Designing a minibinder against a PemK/MazF family toxin

The target is a type II toxin-antitoxin system PemK/MazF family toxin from the Microgenomates group.

Target sequence: MPMRWRPTLLRERKMYKAGDIYLTKFHPSYGDELKKFRPCVVLFDQIDSRFVTIVPLTSQAKIHYPTAEFILKPTSTNNLEKSSLLLCWYLQSFDKKRLQKKLGELDKSDLLKLRSSLKQLLI

Starting binder sequence: MKLLERIREFVKAGASEEEVREAVNELFEAIRNGEVTDEESYRDTIASIALLIEALWKMEEAEEANQ

Predicted complex (target, then binder):
Amino acid sequence: MPMRWRPTLLRERKMYKAGDIYLTKFHPSYGDELKKFRPCVVLFDQIDSRFVTIVPLTSQAKIHYPTAEFILKPTSTNNLEKSSLLLCWYLQSFDKKRLQKKLGELDKSDLLKLRSSLKQLLI
Amino acid sequence: MKLLERIREFVKAGASEEEVREAVNELFEAIRNGEVTDEESYRDTIASIALLIEALWKMEEAEEANQ
Repeated sequence: MPMRWRPTLLRERKMYKAGDIYLTKFHPSYGDELKKFRPCVVLFDQIDSRFVTIVPLTSQAKIHYPTAEFILKPTSTNNLEKSSLLLCWYLQSFDKKRLQKKLGELDKSDLLKLRSSLKQLLI
Repeated sequence: MKLLERIREFVKAGASEEEVREAVNELFEAIRNGEVTDEESYRDTIASIALLIEALWKMEEAEEANQ
């Protein structure tokens, strides 16, 4: 049997899992704005698509929507440099090329909190 | 009928994983193309995407439980 046929294996390996944290390139306007790189949390890998669904992290300190935002503190698994606000309502579809480097992943309790926060959008 | 309610019925009727993934792509494409022009429609669209993602997560959980 030839060894070169492997498309099923590659397809079944999800490149981006829910809860993964990536340093991500935002598109600043060229010329007058600074290029921005920010961490984002992956919600959904659109397999067979150039896109991935994310929610952003921000360094802003103030929670405005307590049912859809919460603070992530640095841990050894998420590798965040500082406490960050997760904007669980701000779903965006990004080209996968914007995801530069995996920083880590949410621990289980934070992932459950994210999922709970998304359910609050349905009310 | 709001989009969110149509998406609830779509999922309830037994949409496949592929159909749900396609719906997520279509809703984000509508946003990118400027077809979602007001705050109410934007919130309705975002809630609809969140529902679809939750459905996908439930499908993944069911698949993992059968392994």

All structures and binding effects described here are computed predictions, not measurements.

Step 1. We change the binder's alanine 47 to leucine, in helix 3, and the result scores below the starting design. Ala47 only grazes the target's Leu121 and Leu122. Leucine packs against Leu121, but binder Ile46 and Ile49 leave target Leu91, and binder Glu54 loses its salt bridge to target Lys119. The added bulk may unseat the helix. The starting design remains the template, the best so far, on which the next edit is made.

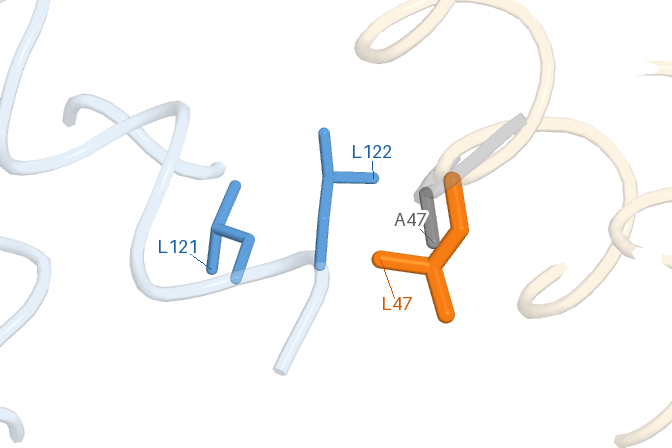
Alanine 47 to leucine, with the old side chain gray, the new one orange, and target Leu121 and Leu122 blue. In every panel, a dashed line is a polar contact in that particular model; the text counts only contacts that most of the models share.

Step 2. Glutamate 29 to aspartate, in helix 2, is favored by the calculation. The side chain shortens and keeps its negative charge. Neither version makes lasting contact with the target, so the contacts do not explain the gain. Asp29 joins the template.

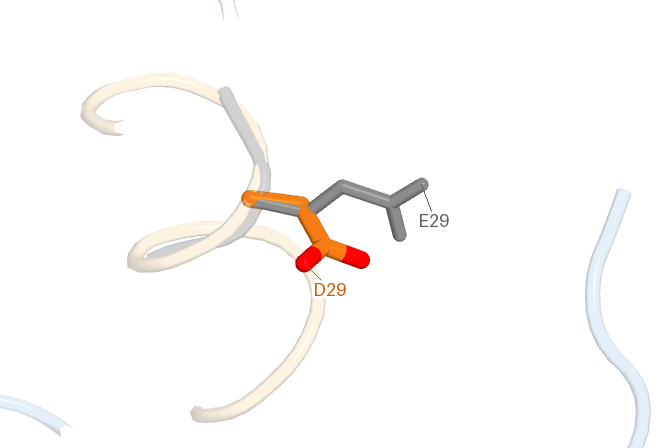
Glutamate 29 to aspartate, with no target residue near enough to draw.

Step 3. Phenylalanine 28 to histidine, also in helix 2, scores far below the template. The phenyl ring lies against the target's Thr53, Leu91, Gln92 and Ser93. Histidine forms hydrogen bonds to target Gln46 and Thr53, but packs only against Ser93. Those bonds apparently cannot replace the broad coverage of a nonpolar ring.

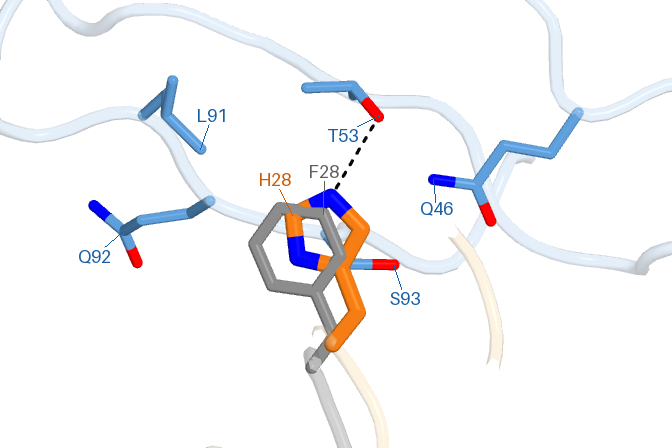
Phenylalanine 28 to histidine, among target Gln46, Thr53, Leu91, Gln92 and Ser93.

Step 4. With glutamate 17 to phenylalanine, earlier in helix 2, the design is predicted to bind more tightly. Glutamate has no stable partner on the target, whereas the ring reaches the target's Trp5, Leu10 and Phe44. Binder Arg21 gives up its own contact with Phe44, and binder Glu63 meets target Pro7. Burying more hydrophobic surface probably accounts for the gain, and Phe17 is carried forward.

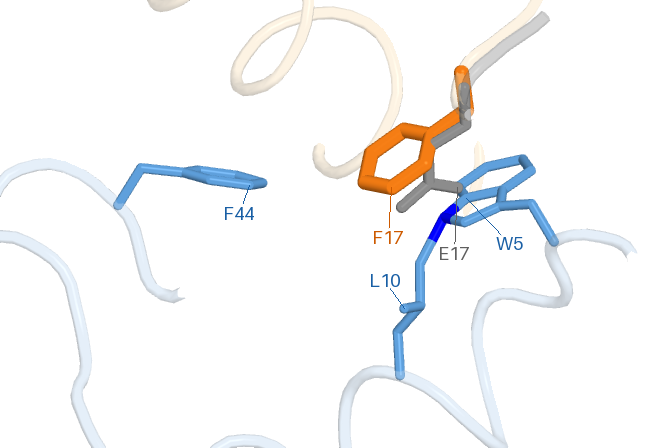
Glutamate 17 to phenylalanine, beside target Trp5, Leu10 and Phe44.

Step 5. Alanine 47 to methionine is strongly disfavored by the calculation. Methionine rests against both Leu121 and Leu122 of the target, but binder Leu4 loses Leu122 and binder Phe17 loses target Leu10. Even a flexible side chain seems to gain contact here at the expense of the wider fit.

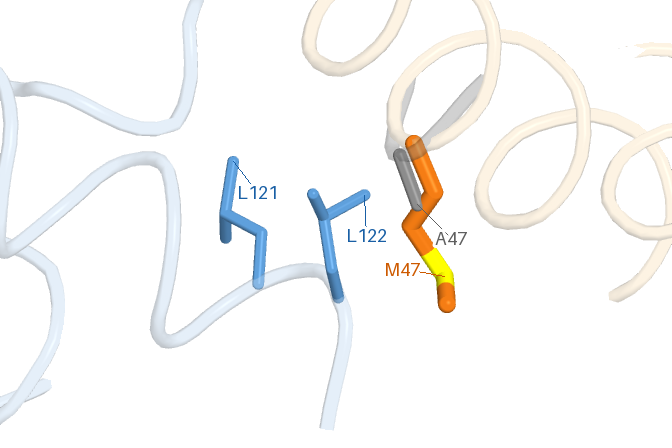
Alanine 47 to methionine, beside target Leu121 and Leu122.

Step 6. Changing phenylalanine 28 to tyrosine gives a design predicted to bind much more weakly. The ring keeps target Thr53 and Ser93 but loses Leu91 and Gln92, and binder Ile46 also comes off Leu91. Tyrosine adds only a hydroxyl, which suggests little room for an extra polar group.

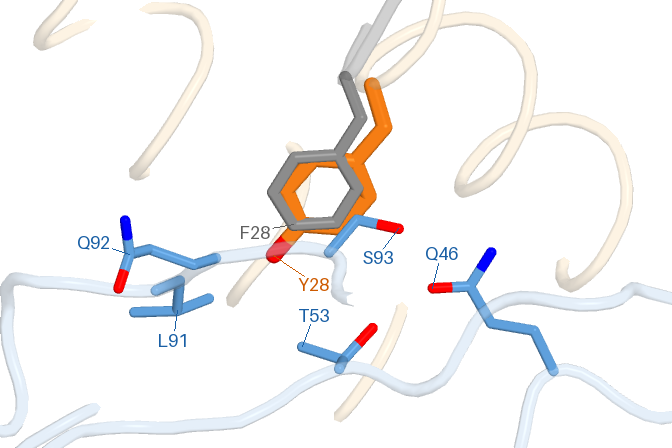
Phenylalanine 28 to tyrosine, with target Gln46, Thr53, Leu91, Gln92 and Ser93.

Step 7. Phenylalanine 28 to aspartate scores far below the template. The calculation cannot place this binder reliably, so we have no new contacts to interpret. A short, charged group is plausibly a poor substitute for the ring covering target Thr53 and Leu91, since removing water from a carboxylate is costly.

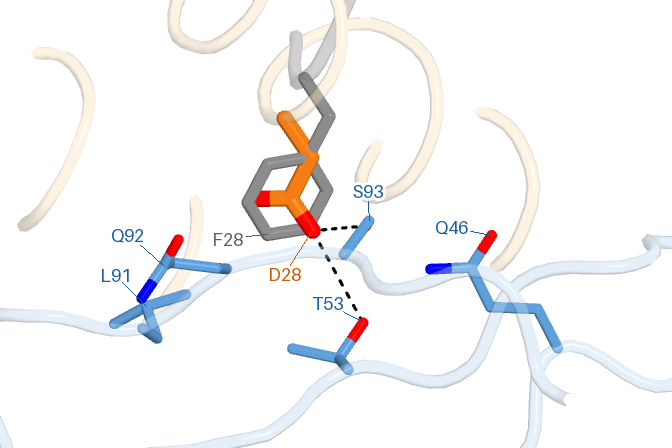
Phenylalanine 28 to aspartate, with target Gln46, Thr53, Leu91, Gln92 and Ser93.

Step 8. Next comes phenylalanine 17 to glutamine, which the calculation heavily disfavors. The packing against target Trp5, Leu10 and Phe44 disappears, and glutamine finds no regular partner. Binder Arg21 returns to Phe44, evidently without making up the loss. A polar amide seems ill suited to this greasy patch.

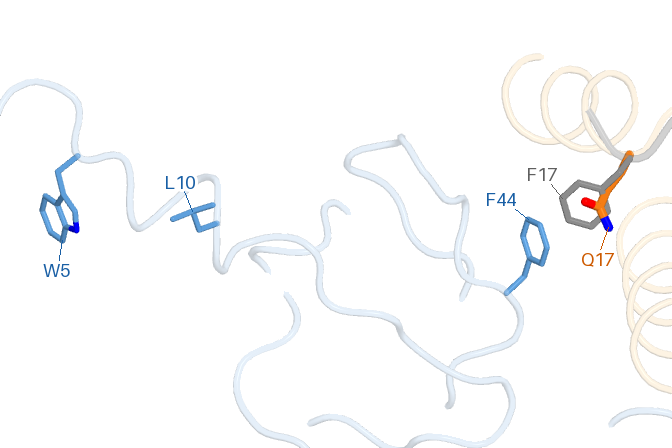
Phenylalanine 17 to glutamine, with target Trp5, Leu10 and Phe44.

Step 9. With phenylalanine 17 to leucine, the design is predicted to bind far more weakly. Although hydrophobic, leucine holds none of the ring's contacts. Salt bridges from binder Glu54 and Glu60 to target Arg115 and Lys14, respectively, also vanish. The position appears to need the reach or flat face of the ring as well as nonpolar character.

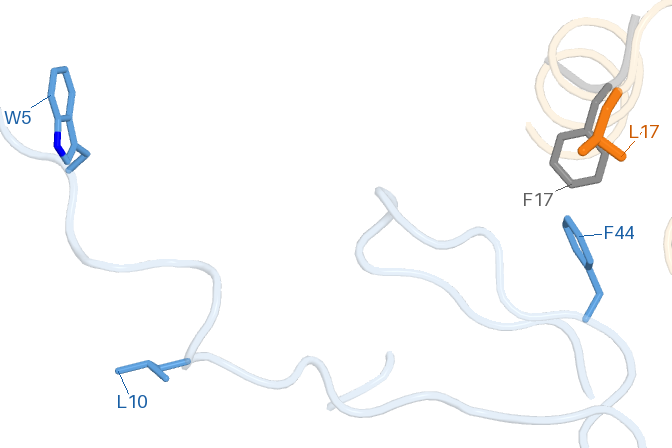
Phenylalanine 17 to leucine, with target Trp5, Leu10 and Phe44.

Step 10. In helix 3, leucine 56 to valine scores far below the template. Both residues pack against target Phe44, so that contact alone does not explain the drop. Binder Val24 and Ile53 gain packing, while binder Glu60 and Glu63 lose target Lys14 and Pro7. Leucine's particular shape may set how the helix sits.

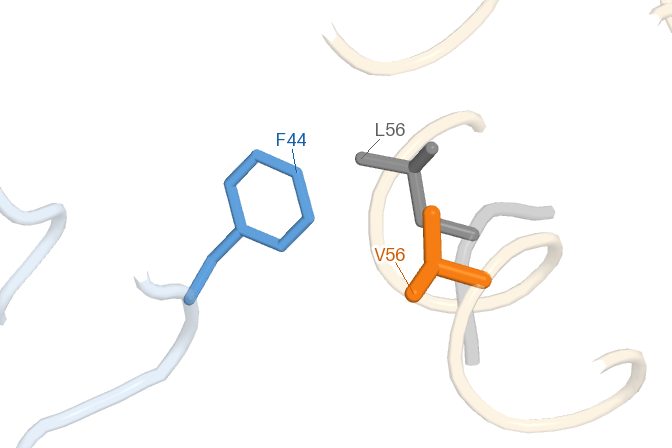
Leucine 56 to valine, beside target Phe44.

Step 11. Glutamate 54 to aspartate, in helix 3, scores about level with the template and is not kept. Glutamate forms a salt bridge with target Arg115, while the shorter aspartate merely brushes target Lys119. Either the bridge matters little, or new packing by binder Arg21 and Arg32 compensates.

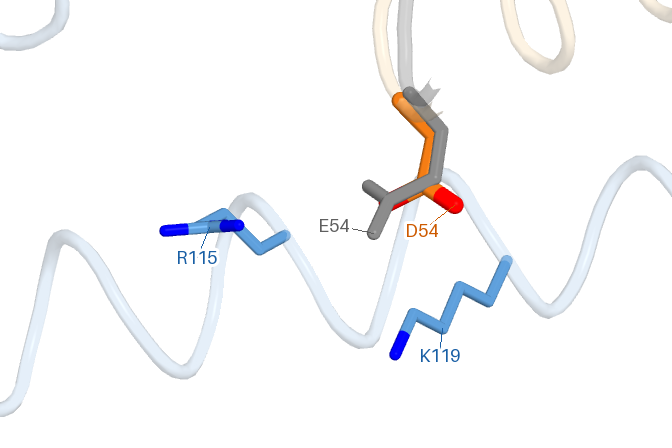
Glutamate 54 to aspartate, near target Arg115 and Lys119.

Step 12. Alanine 47 to glycine is strongly disfavored. Of alanine's light contacts with target Leu121 and Leu122, only the latter remains, and binder Phe17 loses target Leu10. Glycine also tends to destabilize helices. Taken with leucine and methionine, this suggests that a methyl group supports the helix without crowding the interface.

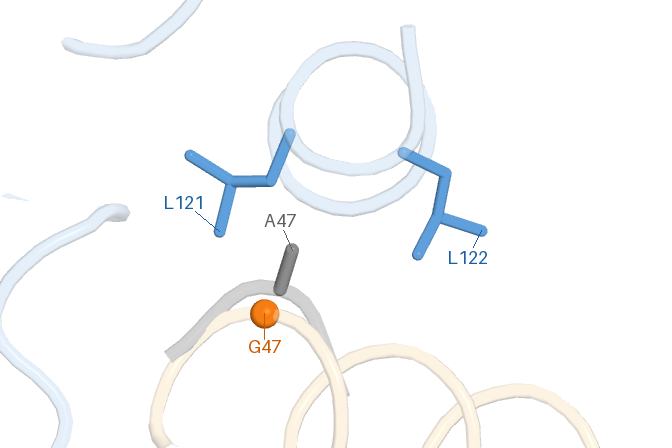
Alanine 47 to glycine, near target Leu121 and Leu122.

Step 13. We change phenylalanine 28 to valine, and predicted binding is much weaker. Of the ring's partners on the target, valine keeps only Ser93. The binder settles into a different position, and its Phe17 leaves target Leu10 and Phe44. Valine is probably too small to anchor helix 2.

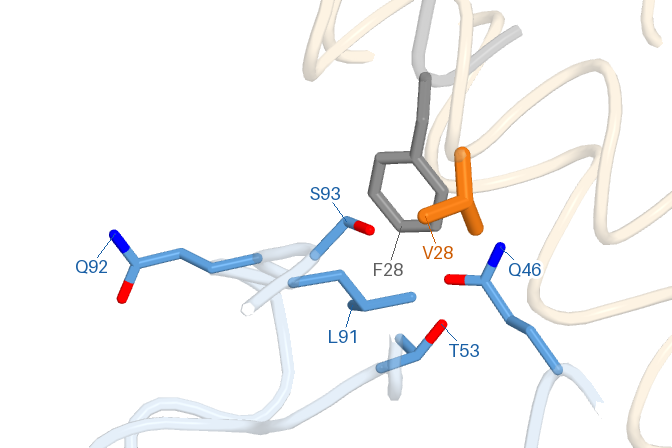
Phenylalanine 28 to valine, among target Gln46, Thr53, Leu91, Gln92 and Ser93.

Step 14. Glutamine 67 to tyrosine, at the binder's C-terminal tail, scores below the template. Glutamine skims the target's Thr8 and Arg11, and tyrosine makes no persistent contact. The ring may simply stay exposed, though such faint contacts explain little.

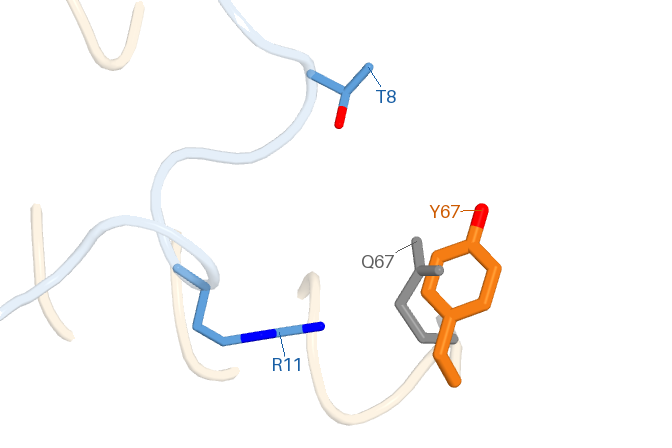
Glutamine 67 to tyrosine, with target Thr8 and Arg11.

Step 15. Asparagine 25 to serine, in helix 2, leaves the prediction essentially unchanged. Both small polar residues form a hydrogen bond with target Gln46, which may be why they are interchangeable here. The template retains Asn25.

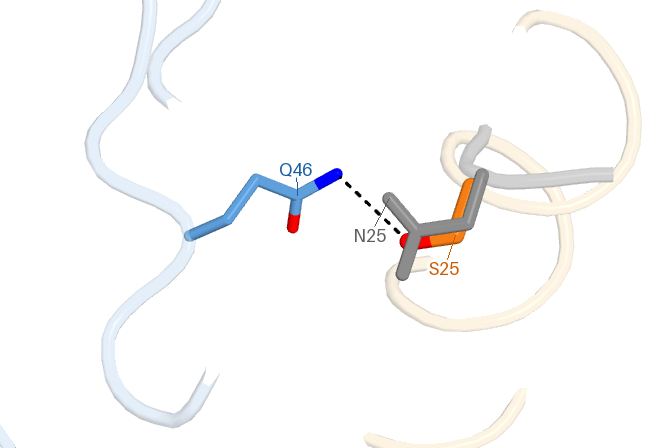
Asparagine 25 to serine, beside target Gln46.

Step 16. Arginine 21 to alanine, one turn earlier in helix 2, scores above the template. Arginine lies against target Gln46, whereas alanine meets target Ile47. Binder Phe17 also gains Ile47, binder Asn25 forms a hydrogen bond to its backbone, and binder Val24 packs against Gln46, although binder Glu63 loses target Pro7. Removing the long side chain seems to let the helix nestle against the loop bearing Gln46 and Ile47. Ala21 enters the template.

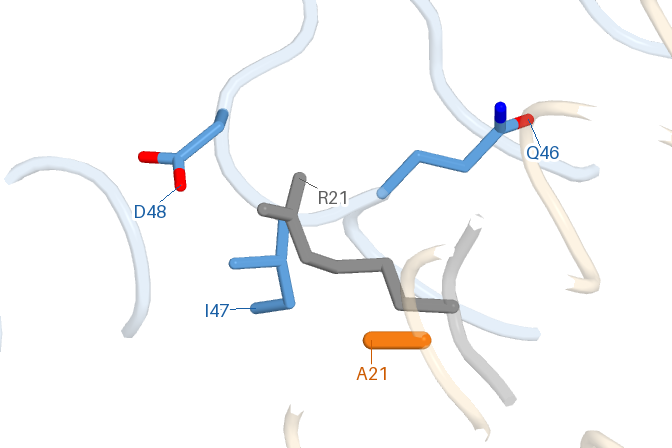
Arginine 21 to alanine, beside target Gln46, Ile47 and Asp48.

Step 17. Arginine 32 to phenylalanine, further along helix 2, is heavily disfavored by the calculation. Arginine packs against target Phe51 and forms a hydrogen bond with target Ser93. Phenylalanine keeps neither contact, and the binder moves on the target. This site may need a flexible chain with a polar tip.

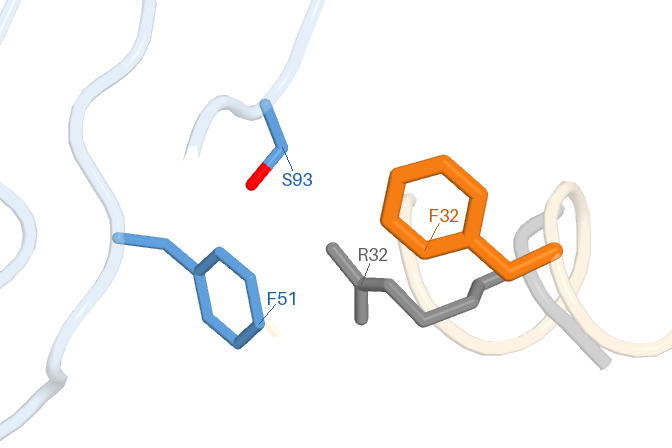
Arginine 32 to phenylalanine, with target Phe51 and Ser93.

Step 18. With leucine 56 to lysine, the design is predicted to bind far more weakly. Lysine still lies against target Phe44, but binder Phe17, Ala21 and Asn25 all lose target Ile47. As with valine, touching Phe44 is not enough, and leucine's shape seems to sustain contacts elsewhere.

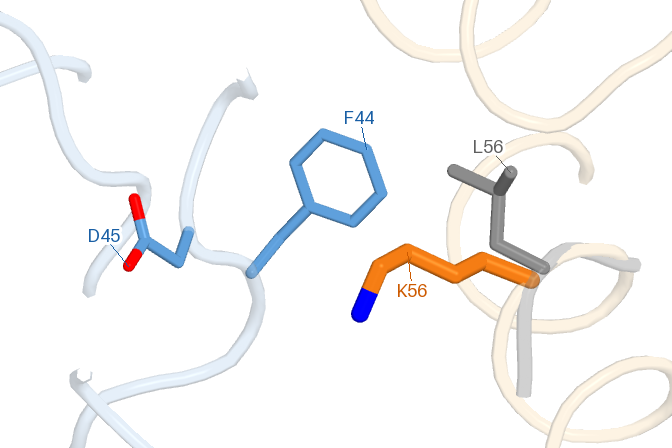
Leucine 56 to lysine, beside target Phe44 and Asp45.

The best design is the template from step 16, carrying glutamate 29 to aspartate, glutamate 17 to phenylalanine and arginine 21 to alanine. It scores far above the start, and its interface is predicted with confidence.

Final binder sequence: MKLLERIREFVKAGASFEEVAEAVNELFDAIRNGEVTDEESYRDTIASIALLIEALWKMEEAEEANQ

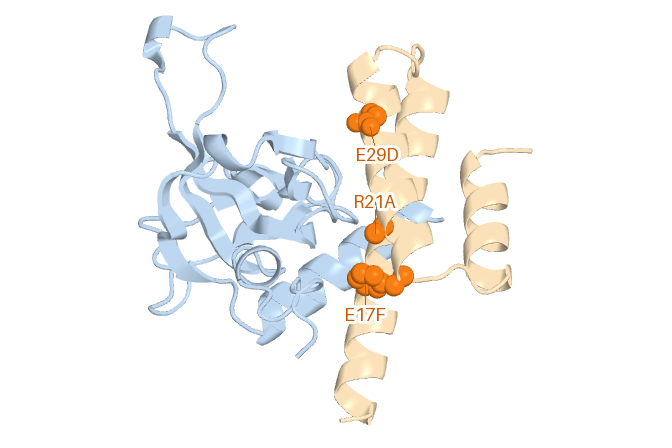
The final complex, with the target pale blue, the binder pale orange, and side chains that differ from the start as orange spheres.

So what does this target want from a binder? On helix 2, the predictions favor phenylalanine at position 28, covering target Gln46, Thr53 and Leu91 through Ser93. They also favor phenylalanine at 17, which first engages target Trp5, Leu10 and Phe44 and rests against Ile47 in the final model. Nearby, they prefer a small alanine at 21, accept asparagine or serine as a hydrogen-bonding residue at 25, and keep arginine at 32. Aspartate at 29 is favored for reasons the contacts do not reveal.

On helix 3, the predictions favor alanine at 47, beside target Leu121 and Leu122, and leucine at 56, against target Phe44. The modelled interface also uses binder Ile46, Ile49, Leu51 and Ile53 for nonpolar packing, Trp57 against target Ala18, Leu43, Arg115 and Leu118, and Glu61 in a salt bridge to target Arg115, though no step tests these positions.

The predictions argue against smaller or more polar replacements for either phenylalanine, growing or shrinking Ala47, valine or lysine at 56, and the aromatic rings tried at 32 and 67. Above all, they disfavor gaining a local contact at the cost of the surrounding fit.